Side-chain swaps in a minibinder against an ArsR family regulator

The target is an ArsR family transcriptional regulator from Burkholderiales.

Target sequence: MPLLRVLEVLANAQRLEILRKLKTPGSFPPQDEGDPLVDGVCVSSIQEGQGLAFSTTSKYLADLASVGLVTVKRAGRWSYYRRDERAIAALAKRMAREL

Starting minibinder sequence: SPADKLSKEGIEEIEESAEKLFRRKGKEIAKEGKKKGKEGKVEKEIKEYAKIFLEAFIELDPELAEEVYKMLKEALDEVLKEAKKELKS

Structure prediction before any mutation:
Amino acid sequence: MPLLRVLEVLANAQRLEILRKLKTPGSFPPQDEGDPLVDGVCVSSIQEGQGLAFSTTSKYLADLASVGLVTVKRAGRWSYYRRDERAIAALAKRMAREL
Amino acid sequence: SPADKLSKEGIEEIEESAEKLFRRKGKEIAKEGKKKGKEGKVEKEIKEYAKIFLEAFIELDPELAEEVYKMLKEALDEVLKEAKKELKS
């Protein structure tokens, strides 16, 4: 994924805040199923924590996933999101190789 | 070392790409503000975008933060001057 696309997605106040708060998954409102530290944070907990509409939250999480900043785990009816720390740390190196 | 040289060259190319994106978004903000009759808010929006842009870089690679900050200071001054010209035309 080109660095310009990653920056375009992340240089948005709400998407950036979601990514930052996922550093402390336990800080989100409680979720009905799954452990935020083990499974990730479900969309409804992220929505509640951000005060956003559900569809907006889902779109922002999909945007972040589309550029490799978060991963999704599906279990039953729930989608859980986590930061992809390895992908974030490797981003500059990947771009340097492509150039 | 060869690894140090490659990392520096990669950083410079990342900064160049980031500058192009920032300048593009600054022009978009100015044109949209003029189009919607919100010229008085353009400078504030560009400055706010610059802050968010730097914070995104800090989130992605804190090691690059100082170099990106230097680039953004220079680019921001130029983008604001260009925005003033756009708003007057």

All structures and binding outcomes described here are computed predictions, and none comes from an experiment.

Design 1. If I14V/L60F is made, the starting design is predicted to remain by far the better binder. Its Ile14, on the first helix, rests against the target's Leu3 and Met95, while its Leu60, on the second, lies among the target's Val6, Leu10 and Leu91. The variant cannot be placed reliably on the target. Both swaps stay hydrophobic, so size or shape is the likely difficulty: valine may leave a gap, or phenylalanine may crowd its neighbours. The starting design serves as the current lead.

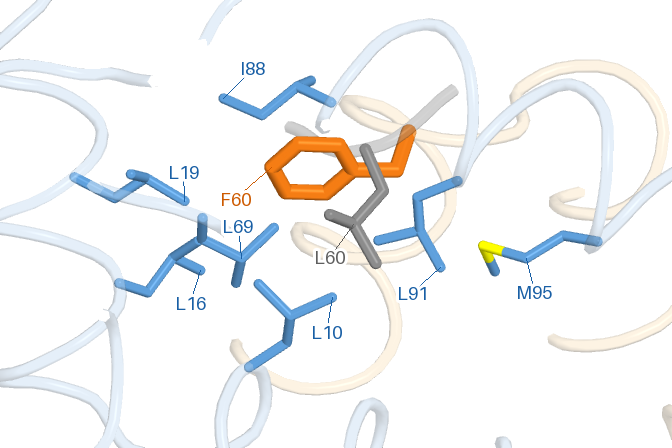
The L60F swap near target Leu10, Leu91 and Met95, with the old side chain gray, the new one orange and target residues blue. Throughout, dashed lines are the polar contacts of just the one model drawn; the text follows the consensus of the predictions, so the two can differ.

Design 2. For Y49V/E55W, the prediction is much looser binding than for the current lead. Before the swaps, binder Tyr49 touches target Ala11, and binder Glu55 lies along target Arg20 and forms a salt bridge with it. Afterwards no dependable bound arrangement emerges. A bulky, neutral tryptophan may fit poorly where the acid sat, though its effect cannot be separated from that of the valine.

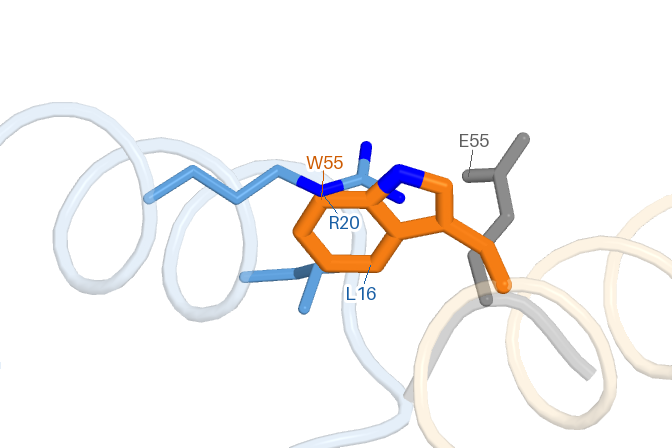
E55W beside target Leu16 and Arg20, with the variant laid onto the earlier design's pose.

Design 3. When S17L/E59Q is introduced into the current lead, predicted binding is greatly weakened. Binder Ser17 only grazes target Leu4, but binder Glu59 rests on the target's Leu10 and Leu16 and forms salt bridges with its Arg20, Lys23 and Arg83. The variant's placement is uncertain. Glutamine keeps the shape of glutamate without the charge that suits this basic cluster, a plausible cause, although the larger residue at position 17 may contribute.

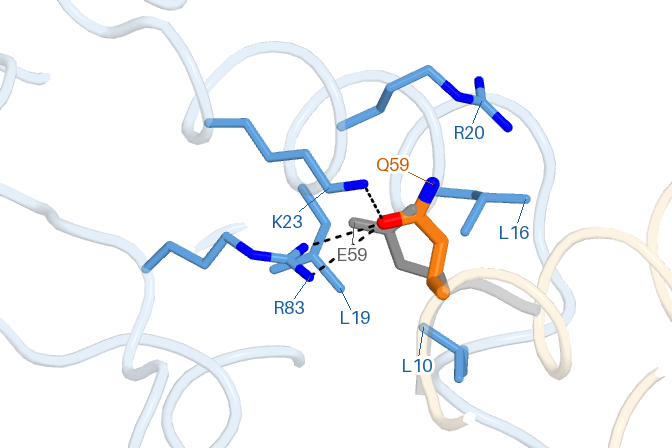
E59Q among target residues including Leu16, Arg20, Lys23 and Arg83.

Design 4. With L6Y/F57L in place, modelled binding is much stronger than for the current lead. Binder Leu6, in a loop, has no lasting contact, whereas Tyr6 reaches target Ala96. Binder Leu57 keeps the contact that Phe57 made with target Leu7, and binder Phe53 now meets that leucine too. The tyrosine may extend the interface while the smaller leucine lets the second helix settle, but neither can be credited alone. This design becomes the current lead.

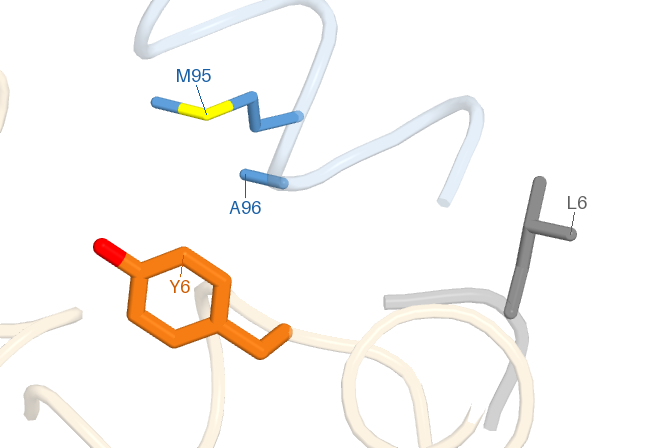
L6Y beside target Met95 and Ala96, with the old binder laid onto the new pose.

Design 5. If E59K goes ahead, the current lead is expected to be the better binder by a wide margin. Binder Glu59 touches the target's Leu16 and pairs with its Arg20, Lys23 and Arg83; with lysine there, no convincing complex forms. This swap stands alone, so the loss belongs to position 59, most probably because a positive side chain now faces a positive patch.

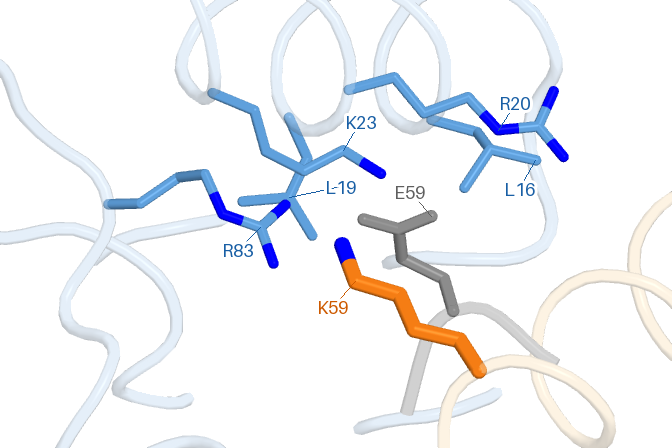
E59K near target Arg20, Lys23 and Arg83, with the variant laid onto the earlier design's pose.

Design 6. As for Y49F/E55R, the variant is predicted to bind more loosely than the current lead. Binder Phe49 keeps the tyrosine's contact with target Ala11. Binder Arg55, however, gives up the packing and salt bridge with target Arg20 and merely brushes target Leu16. Elsewhere, binder Tyr6 and Arg24 gain packing against target Met95 and Glu8 respectively, while binder Leu21 leaves target Leu4. Placing one arginine near another seems the likelier source of the loss.

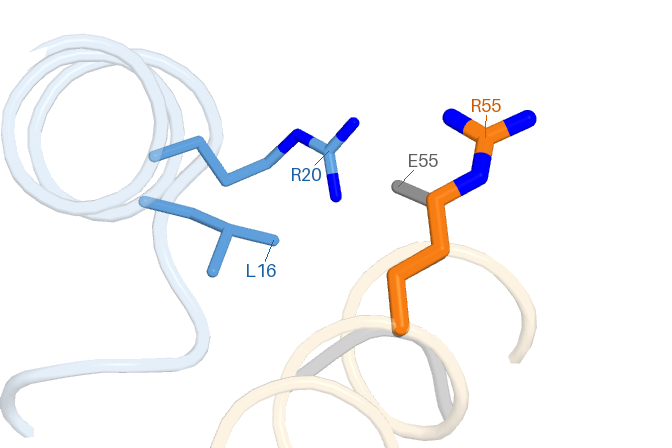
E55R beside target Leu16 and Arg20.

Design 7. When D61F is introduced into the current lead, computed binding improves. Binder Asp61, in the loop after the second helix, hardly reaches target Ala92 and Met95. Phe61 settles against the target's Leu3, Leu91 and Ala92. This nonpolar surface offers an acid no charged partner, and an aromatic ring presumably helps by shielding it from water. The swap is carried forward in the current lead.

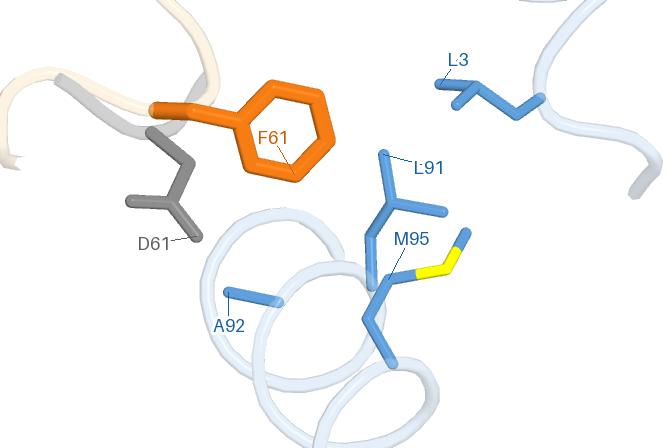
D61F among target Leu3, Leu91, Ala92 and Met95.

Design 8. With E9N in place, predicted binding is about the same as for the current lead. Binder Glu9 skims Leu99, the target's last residue, and Asn9 sits more firmly against it. A small polar side chain probably gains little from touching a leucine at the end of a chain. The swap is not kept.

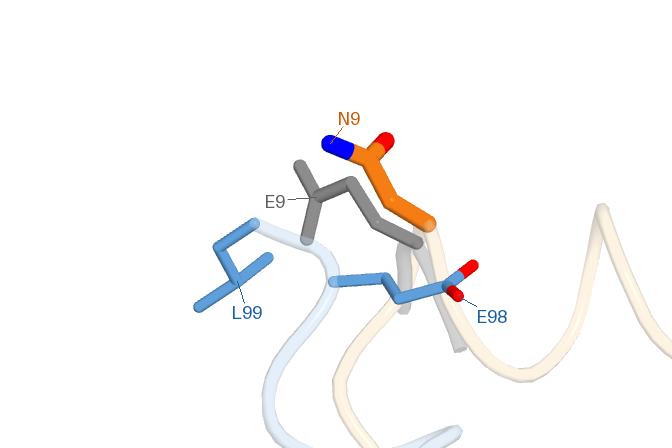
E9N beside target Glu98 and Leu99.

Design 9. If E9M/K20L is made, the variant is expected roughly to match the current lead. Binder Met9 lies against target Leu99, which the glutamate only skimmed, and binder Leu20 just reaches target Leu4, where the lysine had no stable contact. Extra hydrophobic surface at these peripheral positions appears to add little, and the current lead stands.

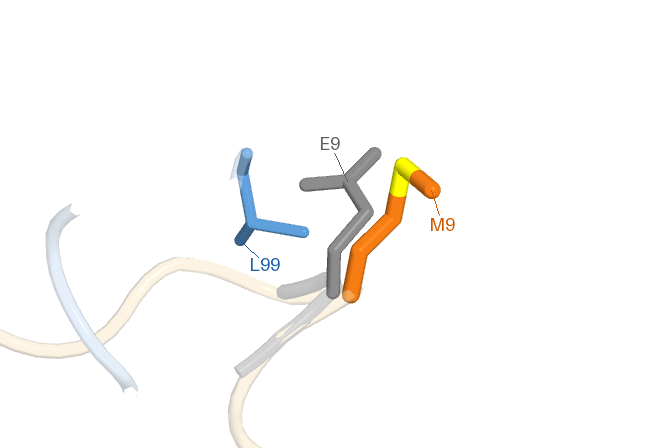
E9M beside target Leu99.

Design 10. For E13F/F61K, modelled binding is far looser than for the current lead. Binder Glu13 touches target Met95 and sits near the like charge of target Glu98; Phe13 meets target Leu3 instead. Binder Lys61 lies along the target's Ala92, Met95 and Ala96, without the ring's hold on its Leu3 and Leu91. Binder Ile14 also loses target Leu3, and binder Phe53 loses target Ala11. Disrupted hydrophobic packing plausibly outweighs any relief of repulsion, with either swap possibly to blame.

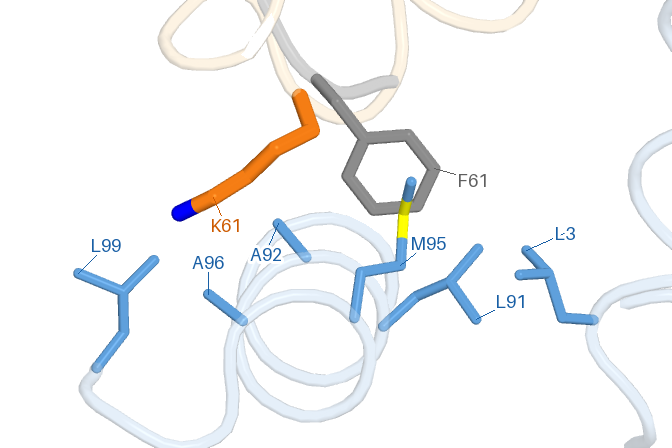
F61K among target residues including Leu3, Leu91, Ala92, Met95 and Ala96.

Design 11. When S17G/L60H is introduced into the current lead, predicted binding falls sharply. Beforehand, binder Ser17 touches target Leu3, and binder Leu60 nestles among target Leu7, Leu10 and Leu91. The variant has no trustworthy bound structure. Polar histidine is probably a poor partner for these leucines, and glycine may also destabilize the first helix.

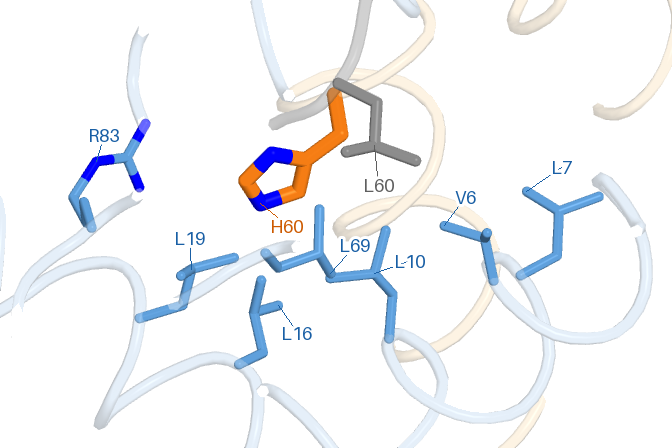
L60H among target residues including Val6, Leu7 and Leu10.

Design 12. With E13D/A56L in place, computed binding is much weaker than for the current lead. Binder Glu13 rests on target Met95, and binder Ala56 fits against target Leu10 and Ala11. No reliable contacts can be read for the variant. Alanine often marks a close approach between helices, so leucine may wedge them apart here, though the shorter aspartate, which favors helices less, could matter too.

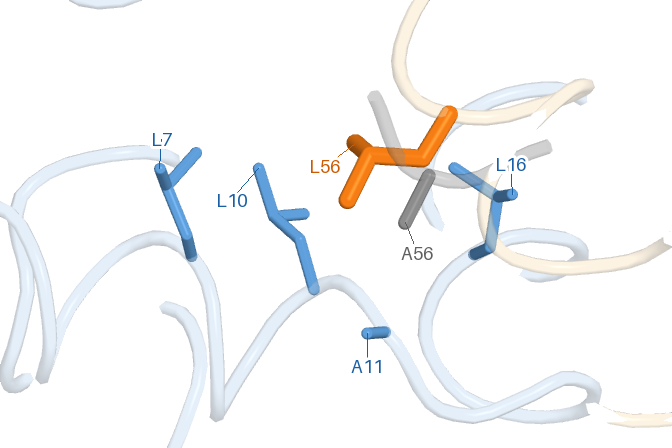
A56L among target Leu7, Leu10, Ala11 and Leu16.

Design 13. If F61Q goes ahead, the current lead is predicted to remain much the better binder. Binder Gln61 makes a hydrogen bond to the backbone of target Ala92 and touches both that residue and target Met95. It lacks the phenylalanine's contacts with target Leu3 and Leu91, and binder Phe53 slips off target Leu7. This single swap suggests that a hydrogen bond cannot replace a ring covering the nonpolar patch.

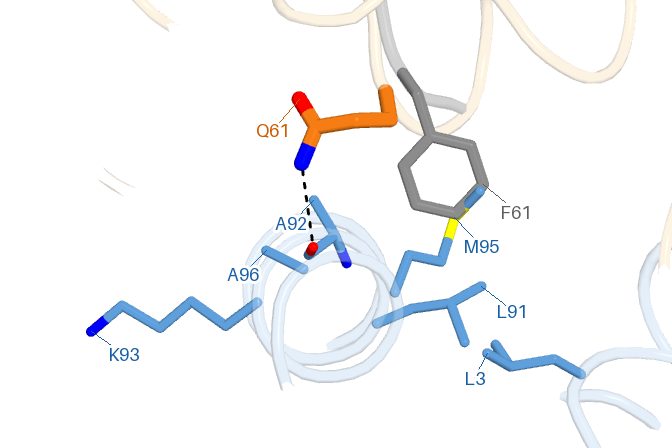
F61Q among target residues including Leu3, Leu91, Ala92 and Met95.

Design 14. In the case of E9K/F53L, the prediction is much tighter binding than for the current lead. Binder Lys9, like the glutamate, only grazes target Leu99. Binder Leu53 keeps the ring's contact with target Ala11 but not with target Leu7. These local changes do not explain the gain. Further away, binder Ser7 forms new hydrogen bonds to the backbone of target Met95 and Arg97, including a backbone-to-backbone bond with Met95, so the pair may let the binder seat better against the target's tail. Both swaps pass into the current lead.

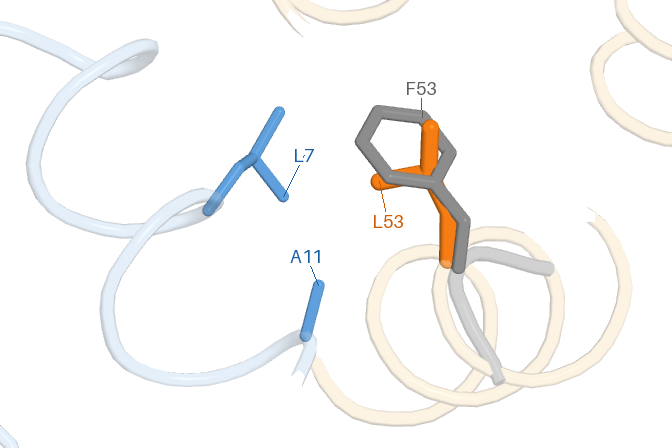
F53L beside target Leu7 and Ala11.

Design 15. When G10R/A56L is introduced into the current lead, modelled binding is severely weakened. Binder Gly10 lies just within reach of target Met95, and binder Ala56 still sits against target Leu10 and Ala11. The variant finds no well-defined position. Both designs containing A56L fare badly, which supports a size limit at position 56, but neither isolates it, and arginine may be too large for position 10.

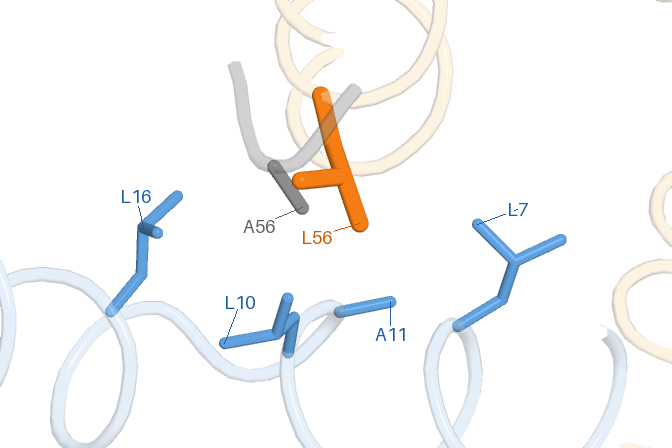
A56L with target Leu7, Leu10, Ala11 and Leu16 around it.

Design 16. With R24Q/I52V in place, expected binding is about level with the current lead. Binder Gln24 forfeits the arginine's salt bridge to target Glu8 and only brushes target Leu4. Binder Val52 keeps the isoleucine's contacts with target Ala11 and Asn12 and adds target Ala13. Binder Tyr6 and Glu55 lose their packing against target Ala92 and Arg20 respectively. The bridge to Glu8 seems dispensable, unless the valine compensates. Neither swap is kept.

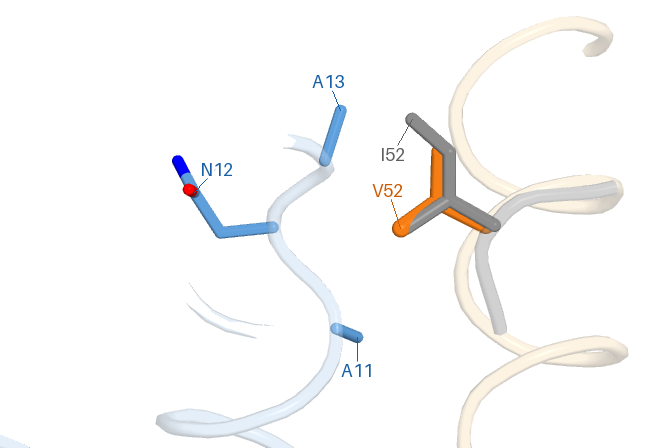
I52V beside target Ala11, Asn12 and Ala13.

Design 17. If E55D/F61Y is made, the variant is predicted to bind about as well as the current lead. The shorter binder Asp55 loses the salt bridge to target Arg20, barely reaching it or target Leu16. Binder Tyr61 retains the ring's contacts with the target's Leu3, Leu91 and Met95, adds its Ala92 and forms a hydrogen bond to the Leu91 backbone. Binder Asp4 and Lys5 gain hydrogen bonds to target Arg97 as binder Ser7 loses its own. Gains and losses may cancel, or all may be small, and the current lead is unchanged.

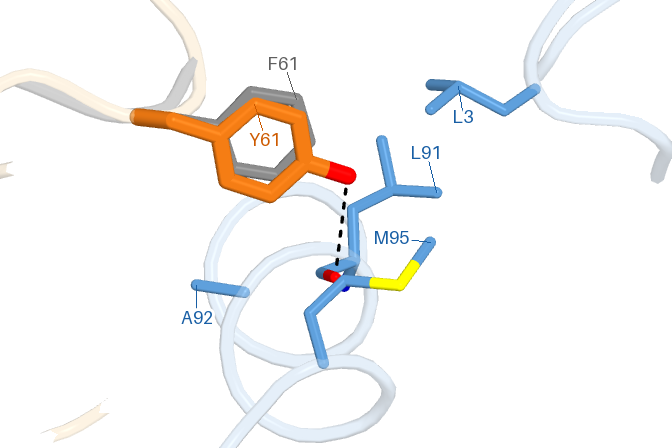
F61Y among target Leu3, Leu91, Ala92 and Met95.

Design 18. For K9Q/Y49S, computed binding is much like that of the current lead. Binder Gln9 rests on target Leu99, which the lysine only grazed. Binder Ser49 loses the tyrosine's contact with target Ala11, and binder Leu21 parts from target Leu4. Neither a positive charge at position 9 nor a ring at position 49 appears essential. The swaps are not adopted.

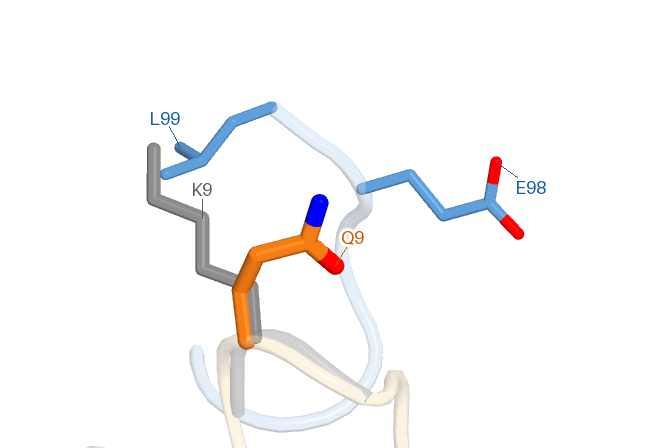
K9Q beside target Glu98 and Leu99.

The best of the series is design 14, which differs from the start by L6Y/E9K/F53L/F57L/D61F. It is predicted to bind far better than the starting design, and its interface is modelled with confidence.

Final sequence: SPADKYSKKGIEEIEESAEKLFRRKGKEIAKEGKKKGKEGKVEKEIKEYAKILLEALIELFPELAEEVYKMLKEALDEVLKEAKKELKS

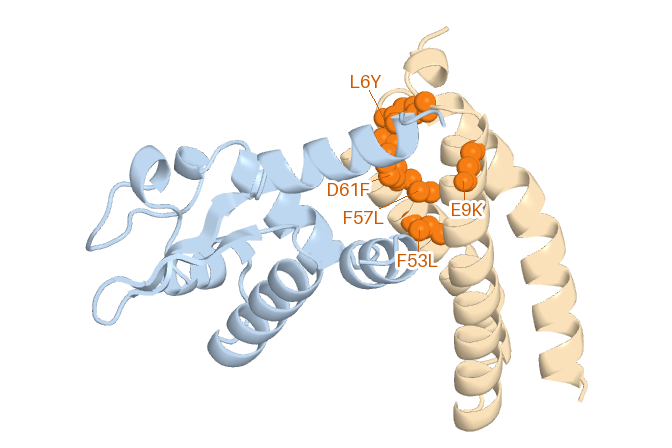
The whole final complex, with the target pale blue, the binder pale orange and the side chains that differ from the start as orange spheres.

The predictions favor a binder that covers this target's nonpolar surface with side chains of well-matched size. On the binder's second helix, Leu53, Ala56, Leu57 and Leu60 cover target Leu7, Leu10 and Ala11. Leucine accompanies large gains over phenylalanine at positions 53 and 57, although each swap comes with a partner. On the first helix, binder Ile14 meets target Leu3 and Met95, and binder Leu21 meets target Leu4, Leu7 and Glu8. Binder Tyr6 adds packing against target Ala92 and Met95, and binder Ser7 bonds to the backbone of the target's tail.

The clearest preferences, each backed by single swaps, are glutamate at binder position 59, facing target Arg20, Lys23 and Arg83, and an aromatic ring at binder position 61, over target Leu3, Leu91 and Met95. Phenylalanine serves there, and tyrosine appears acceptable. Binder positions 9, 20, 24, 49 and 52 accept at least some changes with little predicted effect, while position 55 fares best with an acid.

The predictions argue against a positive charge at binder position 59, and probably at 55, and against aspartate, lysine or glutamine at 61. Less directly, paired swaps warn against neutralizing Glu59, enlarging Ala56 or replacing Leu60 with a ring.